# Substitutions in a minibinder against ribonuclease VapC

A proline, the last in a proline-rich loop, offers its nonpolar ring at the heart of this binding site on the ribonuclease VapC from Actinomycetes. The binder is a helical minibinder of 72 residues. Nothing here is measured: all structures and outcomes are computed predictions.

Target sequence: MALRIVVDPNVWIAALITDKDDAATVLVARAVLAGDVTAVVSPHLLAELASVLARPKLRRWITPEDAAALVSDLTAIGEPHADPADPPARCRDPKDDYLVALAEAAGALLVTGDGDLLEMEGPKPPTVTPRGLLELLRP

Starting binder: HPIMNRKEALKALKEIKAVVEEAEKGKATKKQRKKLIKAFRLLISLLEQHKNDPEINDIGWELLYRIVKKFR

A model of the two together, with the target as the first chain:
Amino acid sequence: MALRIVVDPNVWIAALITDKDDAATVLVARAVLAGDVTAVVSPHLLAELASVLARPKLRRWITPEDAAALVSDLTAIGEPHADPADPPARCRDPKDDYLVALAEAAGALLVTGDGDLLEMEGPKPPTVTPRGLLELLRP
Amino acid sequence: HPIMNRKEALKALKEIKAVVEEAEKGKATKKQRKKLIKAFRLLISLLEQHKNDPEINDIGWELLYRIVKKFR
């Protein structure tokens, strides 16, 4: 499997919240969990995912059991990668700098719906929406 | 994707570059988007086959970025 991706935690949230089983976020999530595409993970990314999934406002859609299962599955199936030290300030929201640095260091595409990340300049990481990724993967 | 030696890979990158440049002249047509998807898959294979080649990496990642940008 040559293609590697880093999935923005917000894509996972969107996949868990929607009741649409053909949503782009759901289809990307399924492809990762089925092993059809390699998701790169890191300690910071997994911790951030666990943190955002634990937000009380999400409890209506995401049980603690669902959140724990997702983090456990990604820890088991994801390709581990170290977090780069001192990520460069590239993002409007500095909390995203680690994510961009991870994707660049791993030689991965960054999968996100965040306009600020999608409009980021430079050849690395290539950054795509969940729908765009699915289109690129279509036979 | 077939294994390509360095010469074949560089030739393929030149052909991919032409596809990308044509698609960048405006909004990509449906036919052009299909060519970009094929180029994307070949690029992923070439980058894996030649991951230690600085020239192929520099050209290939730049083209990959330009392709992916059309799918945002």
């Amino acid at each position: 499997m040559a293609l590697r991706i880093v999935v923005d935690p917000n894509v996972w949230i969107a996949a868990l919240i929607t009741d649409k089983d053909d949503a782009a976020t759901v289809l990307v999530a399924r492809a990762v969990l089925a092993g059809d595409v390699t998701a790169v993970v890191s300690p910071h990314l997994l911790a951030e995912l666990a943190s955002v999934l634990a937000r009380p406002k999400l409890r209506r859609w995401i049980t603690p059991e669902d959140a724990a299962a997702l983090v456990s599955d990604l820890t088991a199936i994801g390709e581990p990668h170290a977090d780069p030290a001192d990520p460069p300030a590239r993002c409007r929201d500095p909390k995203d700098d680690y994510l961009v640095a991870l994707a660049e260091a791993a030689g991965a595409l960054l999968v996100t719906g965040d306009g600020d990340l999608l409009e980021m300049e430079g050849p690395k990481p290539p950054t795509v929406t969940p729908r765009g990724l699915l289109e690129l993967l279509r036979p | 994707h077939p294994i390509m030696n360095r010469k074949e890979a560089l030739k393929a990158l030149k052909e991919i570059k032409a596809v990308v440049e044509e698609a960048e002249k405006g909004k990509a047509t449906k036919k052009q988007r299909k060519k970009l998807i094929k180029a994307f898959r070949l690029l992923i294979s070439l980058l894996e086959q030649h991951k230690n080649d600085p020239e192929i990496n520099d050209i290939g990642w730049e083209l990959l970025y330009r392709i992916v940008k059309k799918f945002r």

That proline is target P126, and binder W61, L64 and V68 rest against it from helix 3. From helix 2, binder F40 meets target L3, L109 and L136, while binder R33 pairs with target E135. Every substitution below is in the binder and is judged against the current lead, the best design so far.

## Round 1: E to D at 62, Y to W at 65, V to T at 68

Applied to the starting design, E to D at position 62, Y to W at position 65 and V to T at position 68 are predicted to favor binding. W65 keeps the tyrosine's contacts with target G122 and P123 and also reaches E121. T68, like valine, lies against target P126 and V128, and position 62 still only grazes P123. This round cannot divide the credit, and all three carry forward.

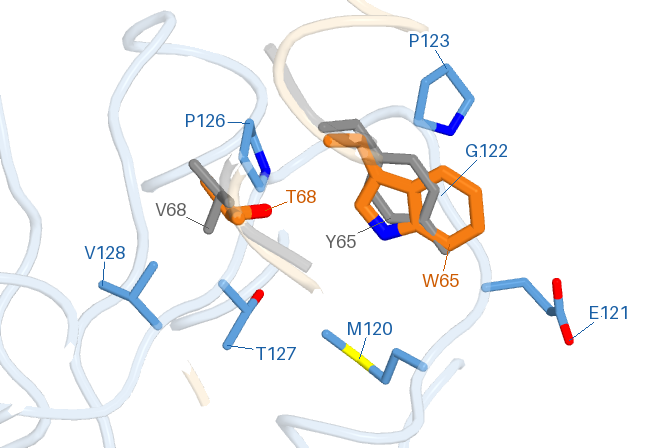
Y to W at 65 and V to T at 68 near target E121, P123 and P126, with old side chains gray, new ones orange and target residues blue. Here and below, any dashes link polar atoms that lie close in one sampled model; the text counts only contacts that most of the models share.

## Round 2: I to V at 67

I to V at position 67 on the binder: predicted binding is up against the current lead. Neither side chain holds a steady contact with the target, so the contacts leave the gain unexplained. V67 is kept.

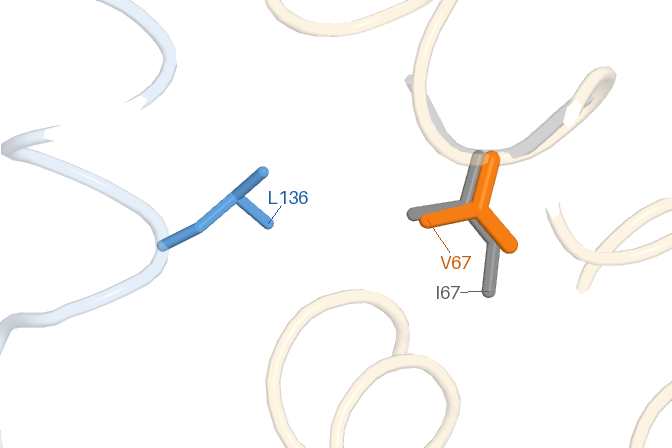
I to V at 67, with target L136.

## Round 3: E to F at 48, F to Y at 71, R to I at 72

E to F at position 48, F to Y at position 71 and R to I at position 72: a large predicted impairment. In the lead, E48 brushes target M1, F71 covers G132, E135 and L136, and R72 hydrogen-bonds to the backbone of L118 and T127. Isoleucine cannot make those bonds, but the variant has no reliable placement and no single substitution can be blamed. All are dropped.

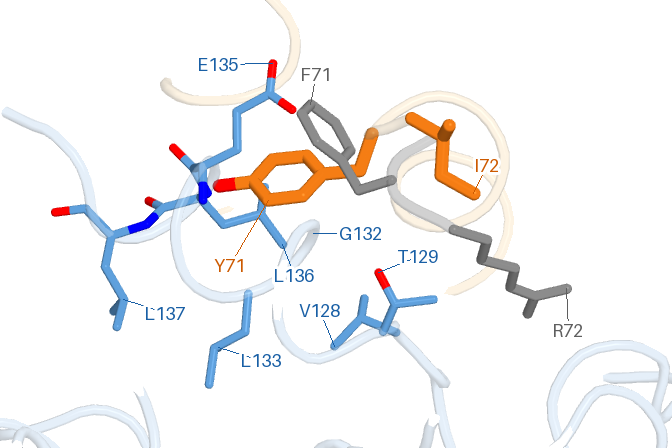
R to I at 72 and F to Y at 71, overlaid on the earlier pose near target V128, G132 and L136.

## Round 4: T to V at 68

Applied to the current lead, T to V at position 68 is predicted to disfavor binding strongly. Both residues touch target P126 and V128, so the contacts do not explain the gap. Their shapes are similar, which suggests that threonine's hydroxyl suits this spot better than a methyl. T68 stays.

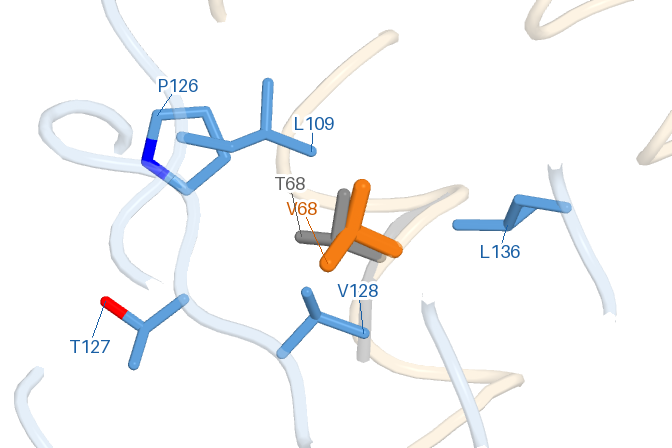
T to V at 68 beside target P126 and V128.

## Round 5: R to K at 41

R to K at position 41 on the binder: modelled binding rises above the current lead's. Arginine hydrogen-bonds to the backbone of target L136 and R138. Lysine keeps only the R138 bond, while binder E48 settles against target M1. Perhaps the smaller charged group lets helix 2 sit more comfortably. K41 carries forward.

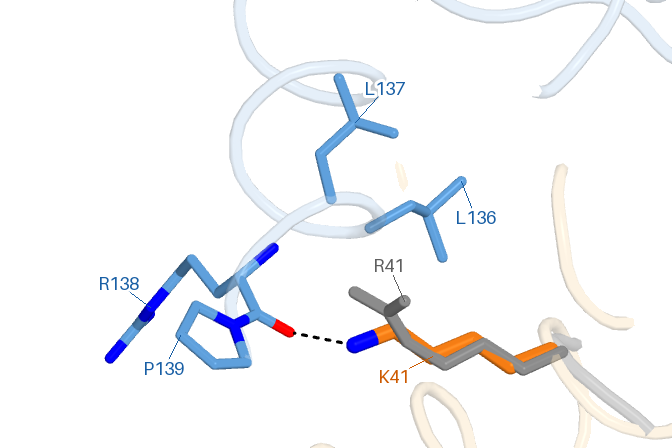
R to K at 41 near target L136 and R138.

## Round 6: F to W at 71

F to W at position 71: probably a severe impairment, as computed. Phenylalanine lies on the target helix at G132, E135 and L136, whereas the tryptophan variant cannot be placed with confidence. Glycine leaves a shallow hollow on a helix, and the larger ring may not fit it. F71 stays.

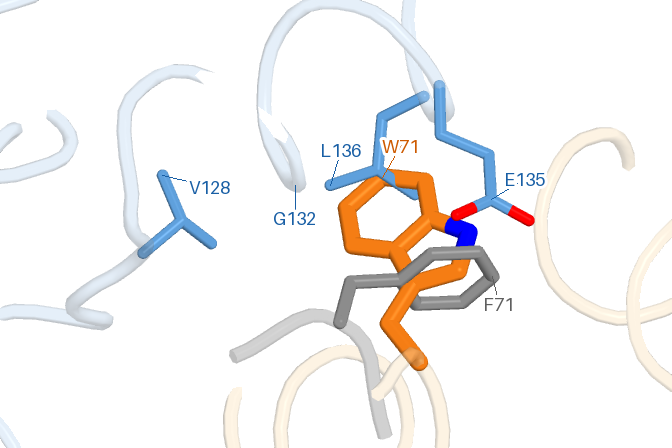
F to W at 71, overlaid on the earlier pose by target G132, E135 and L136.

## Round 7: W to Y at 65

Applied to the current lead, W to Y at position 65 is expected to disfavor binding. Tyrosine holds target G122 and P123 but gives up E121. This isolates another part of round 1 and suggests that tryptophan's broader face covers the loop better. W65 stays.

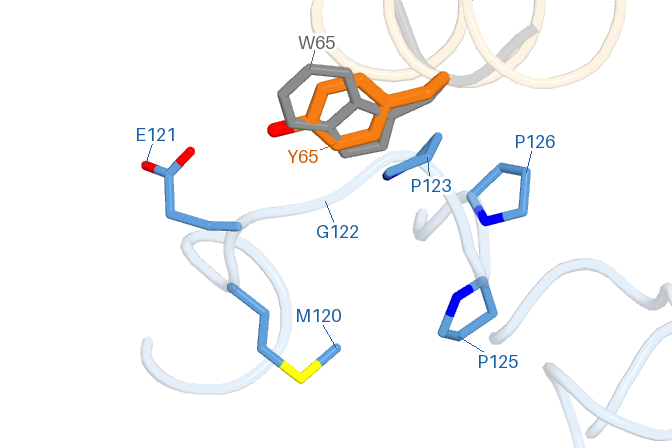
W to Y at 65 against target E121, G122 and P123.

## Round 8: W to M at 65

W to M at position 65 on the binder: predicted binding falls far below the current lead's. Methionine loses target E121 and merely skims G122, P123, K124 and P126. Binder I37 also loses target E135, and binder W61 loses target K124. A flexible chain seems a poor replacement for a flat ring, and it is discarded.

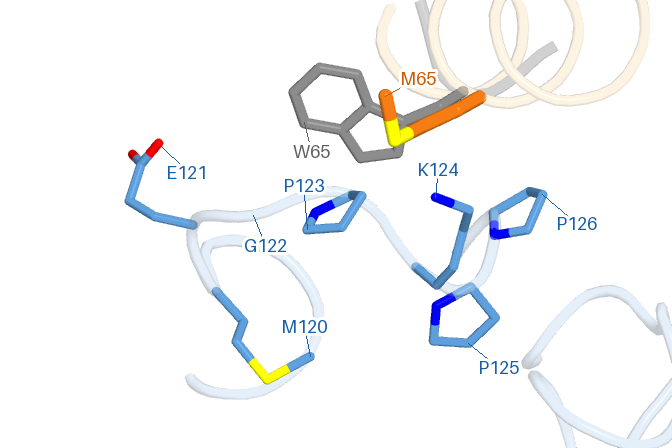
W to M at 65 along the target loop from M120 to P126.

## Round 9: I to K at 3, G to V at 60, T to V at 68

I to K at position 3, G to V at position 60 and T to V at position 68: a predicted impairment. Binder positions 3 and 60 make no lasting target contact before or after. V68 adds target L109 to P126 and V128, but binder L64 loses P126. An added hydrophobic contact need not mean a better design, and the lead stands.

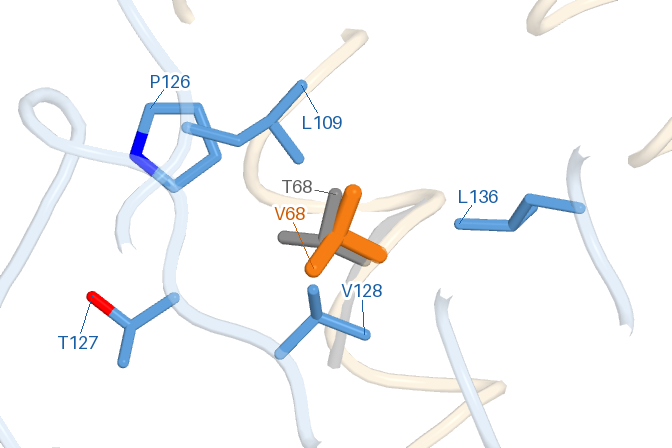
T to V at 68 among target L109, P126 and V128.

## Round 10: T to E at 68

Applied to the current lead, T to E at position 68 is computed to disfavor binding heavily. No dependable bound arrangement emerges. Threonine sits against nonpolar target P126 and V128, where a longer, charged side chain would probably be costly to bury. T68 remains.

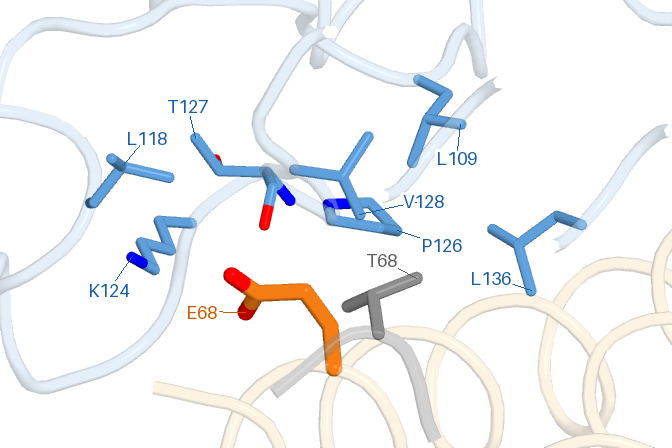
T to E at 68 near target L109, P126 and V128.

## Round 11: F to R at 71

F to R at position 71 on the binder: expected binding is sharply down from the current lead. The ring's fit on target G132, E135 and L136 gives way to an uncertain placement, although arginine could in principle pair with E135. Taken with round 6, this suggests a need for a nonpolar group of phenylalanine's size. F71 remains.

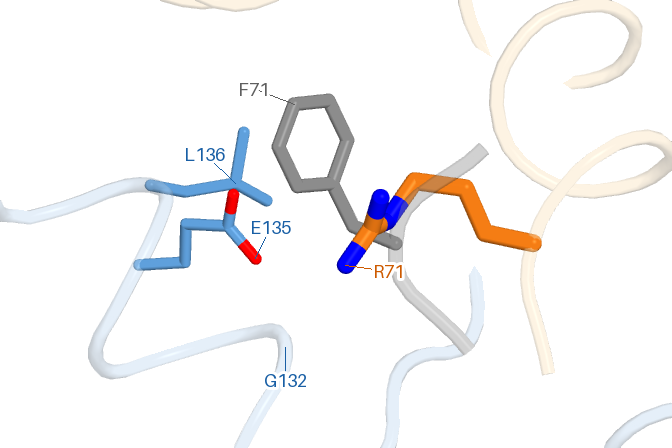
F to R at 71, overlaid on the earlier pose beside target G132, E135 and L136.

## Round 12: F to L at 40, L to D at 64, V to A at 67

F to L at position 40, L to D at position 64 and V to A at position 67: a major modelled impairment. In the lead, F40 meets target L3, L109 and L136, L64 rests on P126, and V67 grazes L136. The variant finds no convincing fit and is dropped. Lost nonpolar bulk and a charge beside the proline are plausible causes that cannot be separated here.

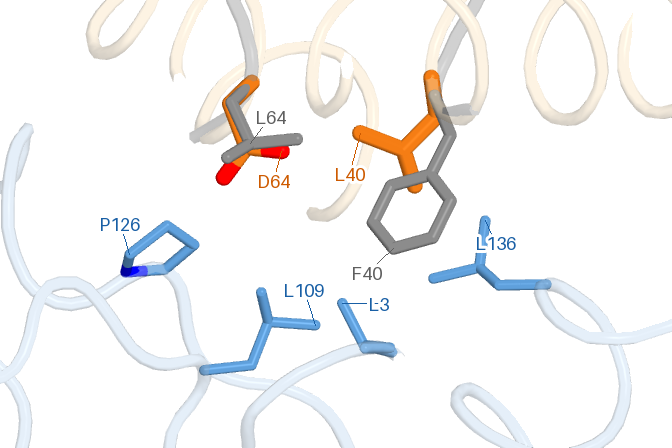
F to L at 40 and L to D at 64, overlaid on the earlier pose with target L3, L109, P126 and L136.

## Round 13: I to K at 37

Applied to the current lead, I to K at position 37 is predicted to disfavor binding. Lysine keeps target L136, loses E135 and hydrogen-bonds to the backbone of R138 and P139, bringing its charge near the positive R138. Binder K41 loses its own bond to R138, and binder E48 leaves target M1. Repulsion and lost contacts likely outweigh the new bonds, and I37 stays.

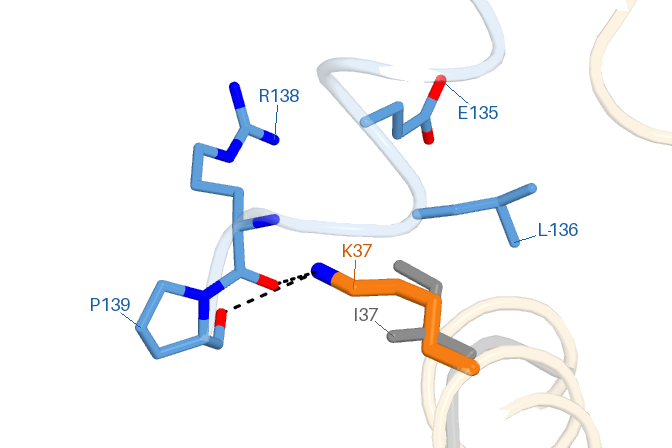
I to K at 37 near target E135, L136, R138 and P139.

## Round 14: R to H at 33, F to W at 40, R to Y at 72

R to H at position 33, F to W at position 40 and R to Y at position 72 on the binder: computed binding is far below the current lead's. These replace the residues behind the salt bridge to target E135, the packing on its leucine cluster and the backbone bonds to L118 and T127. Without a trustworthy pose, the cause stays unresolved. None is kept.

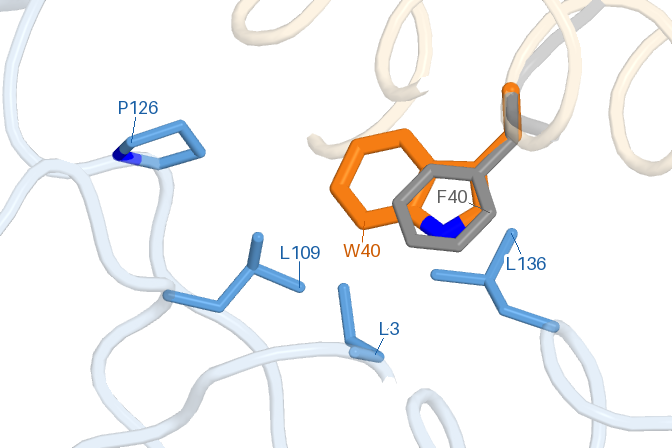
F to W at 40, overlaid on the earlier pose among target L3, L109 and L136.

## Round 15: W to T at 65

W to T at position 65: a large expected impairment. Threonine touches target P123 and hydrogen-bonds to its backbone, but gives up E121 and G122, while binder I37 loses target E135. The bond apparently cannot make up for the ring's coverage. W65 remains.

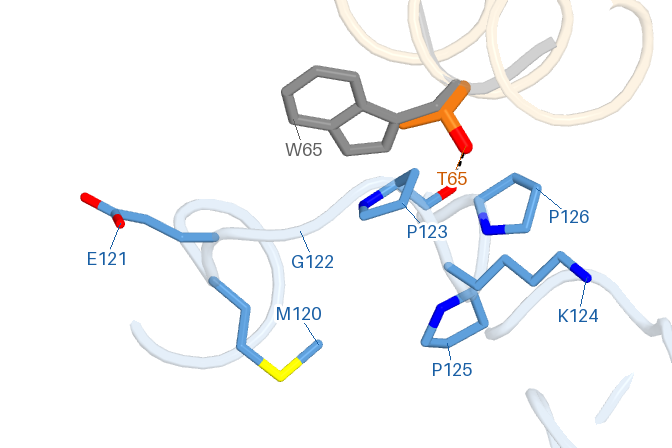
W to T at 65 by target E121, G122 and P123.

## Round 16: I to K at 3, T to V at 68, K to F at 70

Applied to the current lead, I to K at position 3, T to V at position 68 and K to F at position 70 are predicted to disfavor binding. Binder positions 3 and 70 have no stable target contact in either form, and V68 keeps target P126 but loses V128. The direction agrees with round 4, though the drop is smaller. The lead is unchanged.

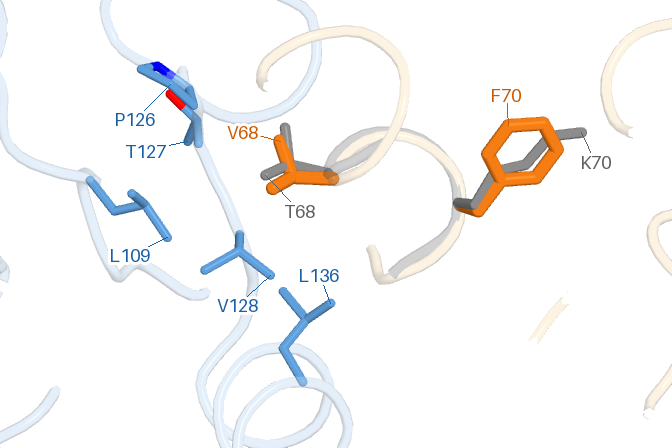
T to V at 68 and K to F at 70, with target P126, V128 and L136.

## Round 17: E to W at 48

E to W at position 48 on the binder: modelled binding is down against the current lead. Both side chains lean on target M1, so the contacts give no reason. A chain end may offer too little shelter for a large ring. E48 stays.

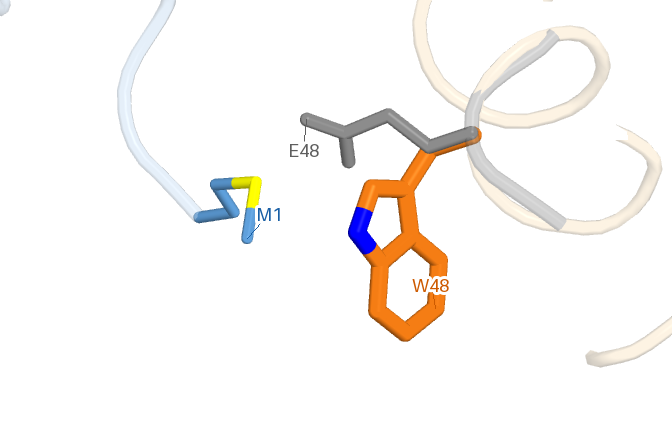
E to W at 48 next to target M1.

## Round 18: K to I at 41, L to Y at 64, R to K at 72

K to I at position 41, L to Y at position 64 and R to K at position 72: a steep predicted impairment. In the lead, K41 bonds to the target backbone at R138, R72 does so at L118 and T127, and L64 touches P126. Isoleucine lacks a side-chain donor, tyrosine may crowd the proline, and lysine has less reach than arginine. The variant's placement is too uncertain to tell which matters, and it is set aside.

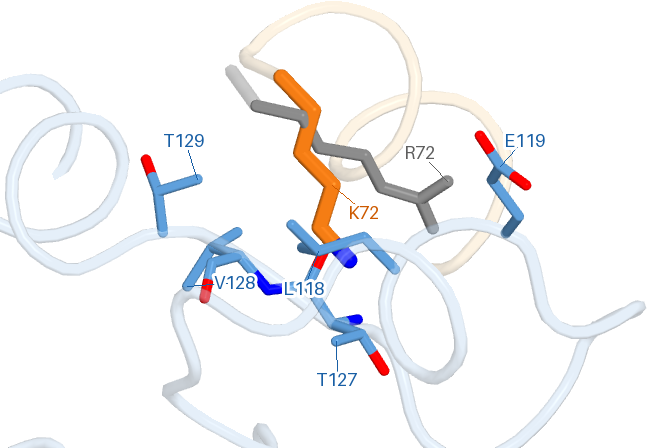
R to K at 72, overlaid on the earlier pose near target L118 and T127.

## What this target wants from a binder

The best design is the lead from round 5, carrying K41, D62, W65, V67 and T68. Its interface is confidently modelled, and it is predicted to bind far better than the start.

Final binder: HPIMNRKEALKALKEIKAVVEEAEKGKATKKQRKKLIKAFKLLISLLEQHKNDPEINDIGWDLLWRVTKKFR

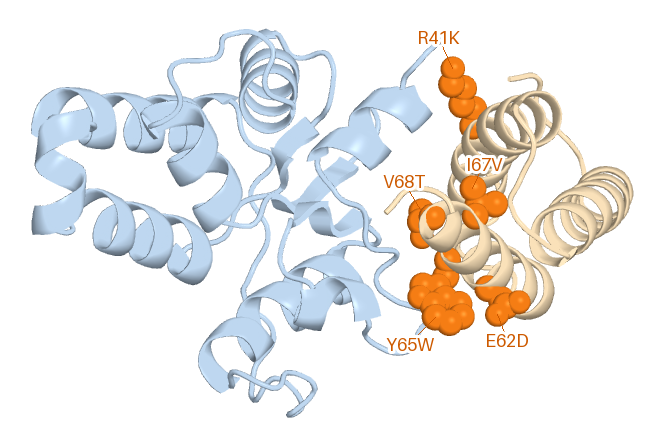
The whole final complex, with the target pale blue, the binder pale orange and side chains that differ from the start as orange spheres.

The predictions most clearly favor a broad tryptophan ring at binder position 65 over target E121 to P123, a small, neutral, polar threonine at 68 against P126 and V128, and phenylalanine at 71 on the helix around G132. They also prefer nonpolar isoleucine to lysine at 37, lysine to arginine at 41 by the target's R138 backbone, and, for unclear reasons, valine to isoleucine at 67.

Binder F40 and I44 on the target's leucines, W61 and L64 on P126, R33 at E135, and R72 at the L118 and T127 backbone also carry the modelled interface, though none is varied alone.

The predictions argue against smaller side chains at 65, valine or glutamate at 68, tryptophan or arginine at 71, and tryptophan at 48. Overall, they favor closely fitted nonpolar surfaces edged by polar contacts, and they do not reward trading that packing for new hydrogen bonds.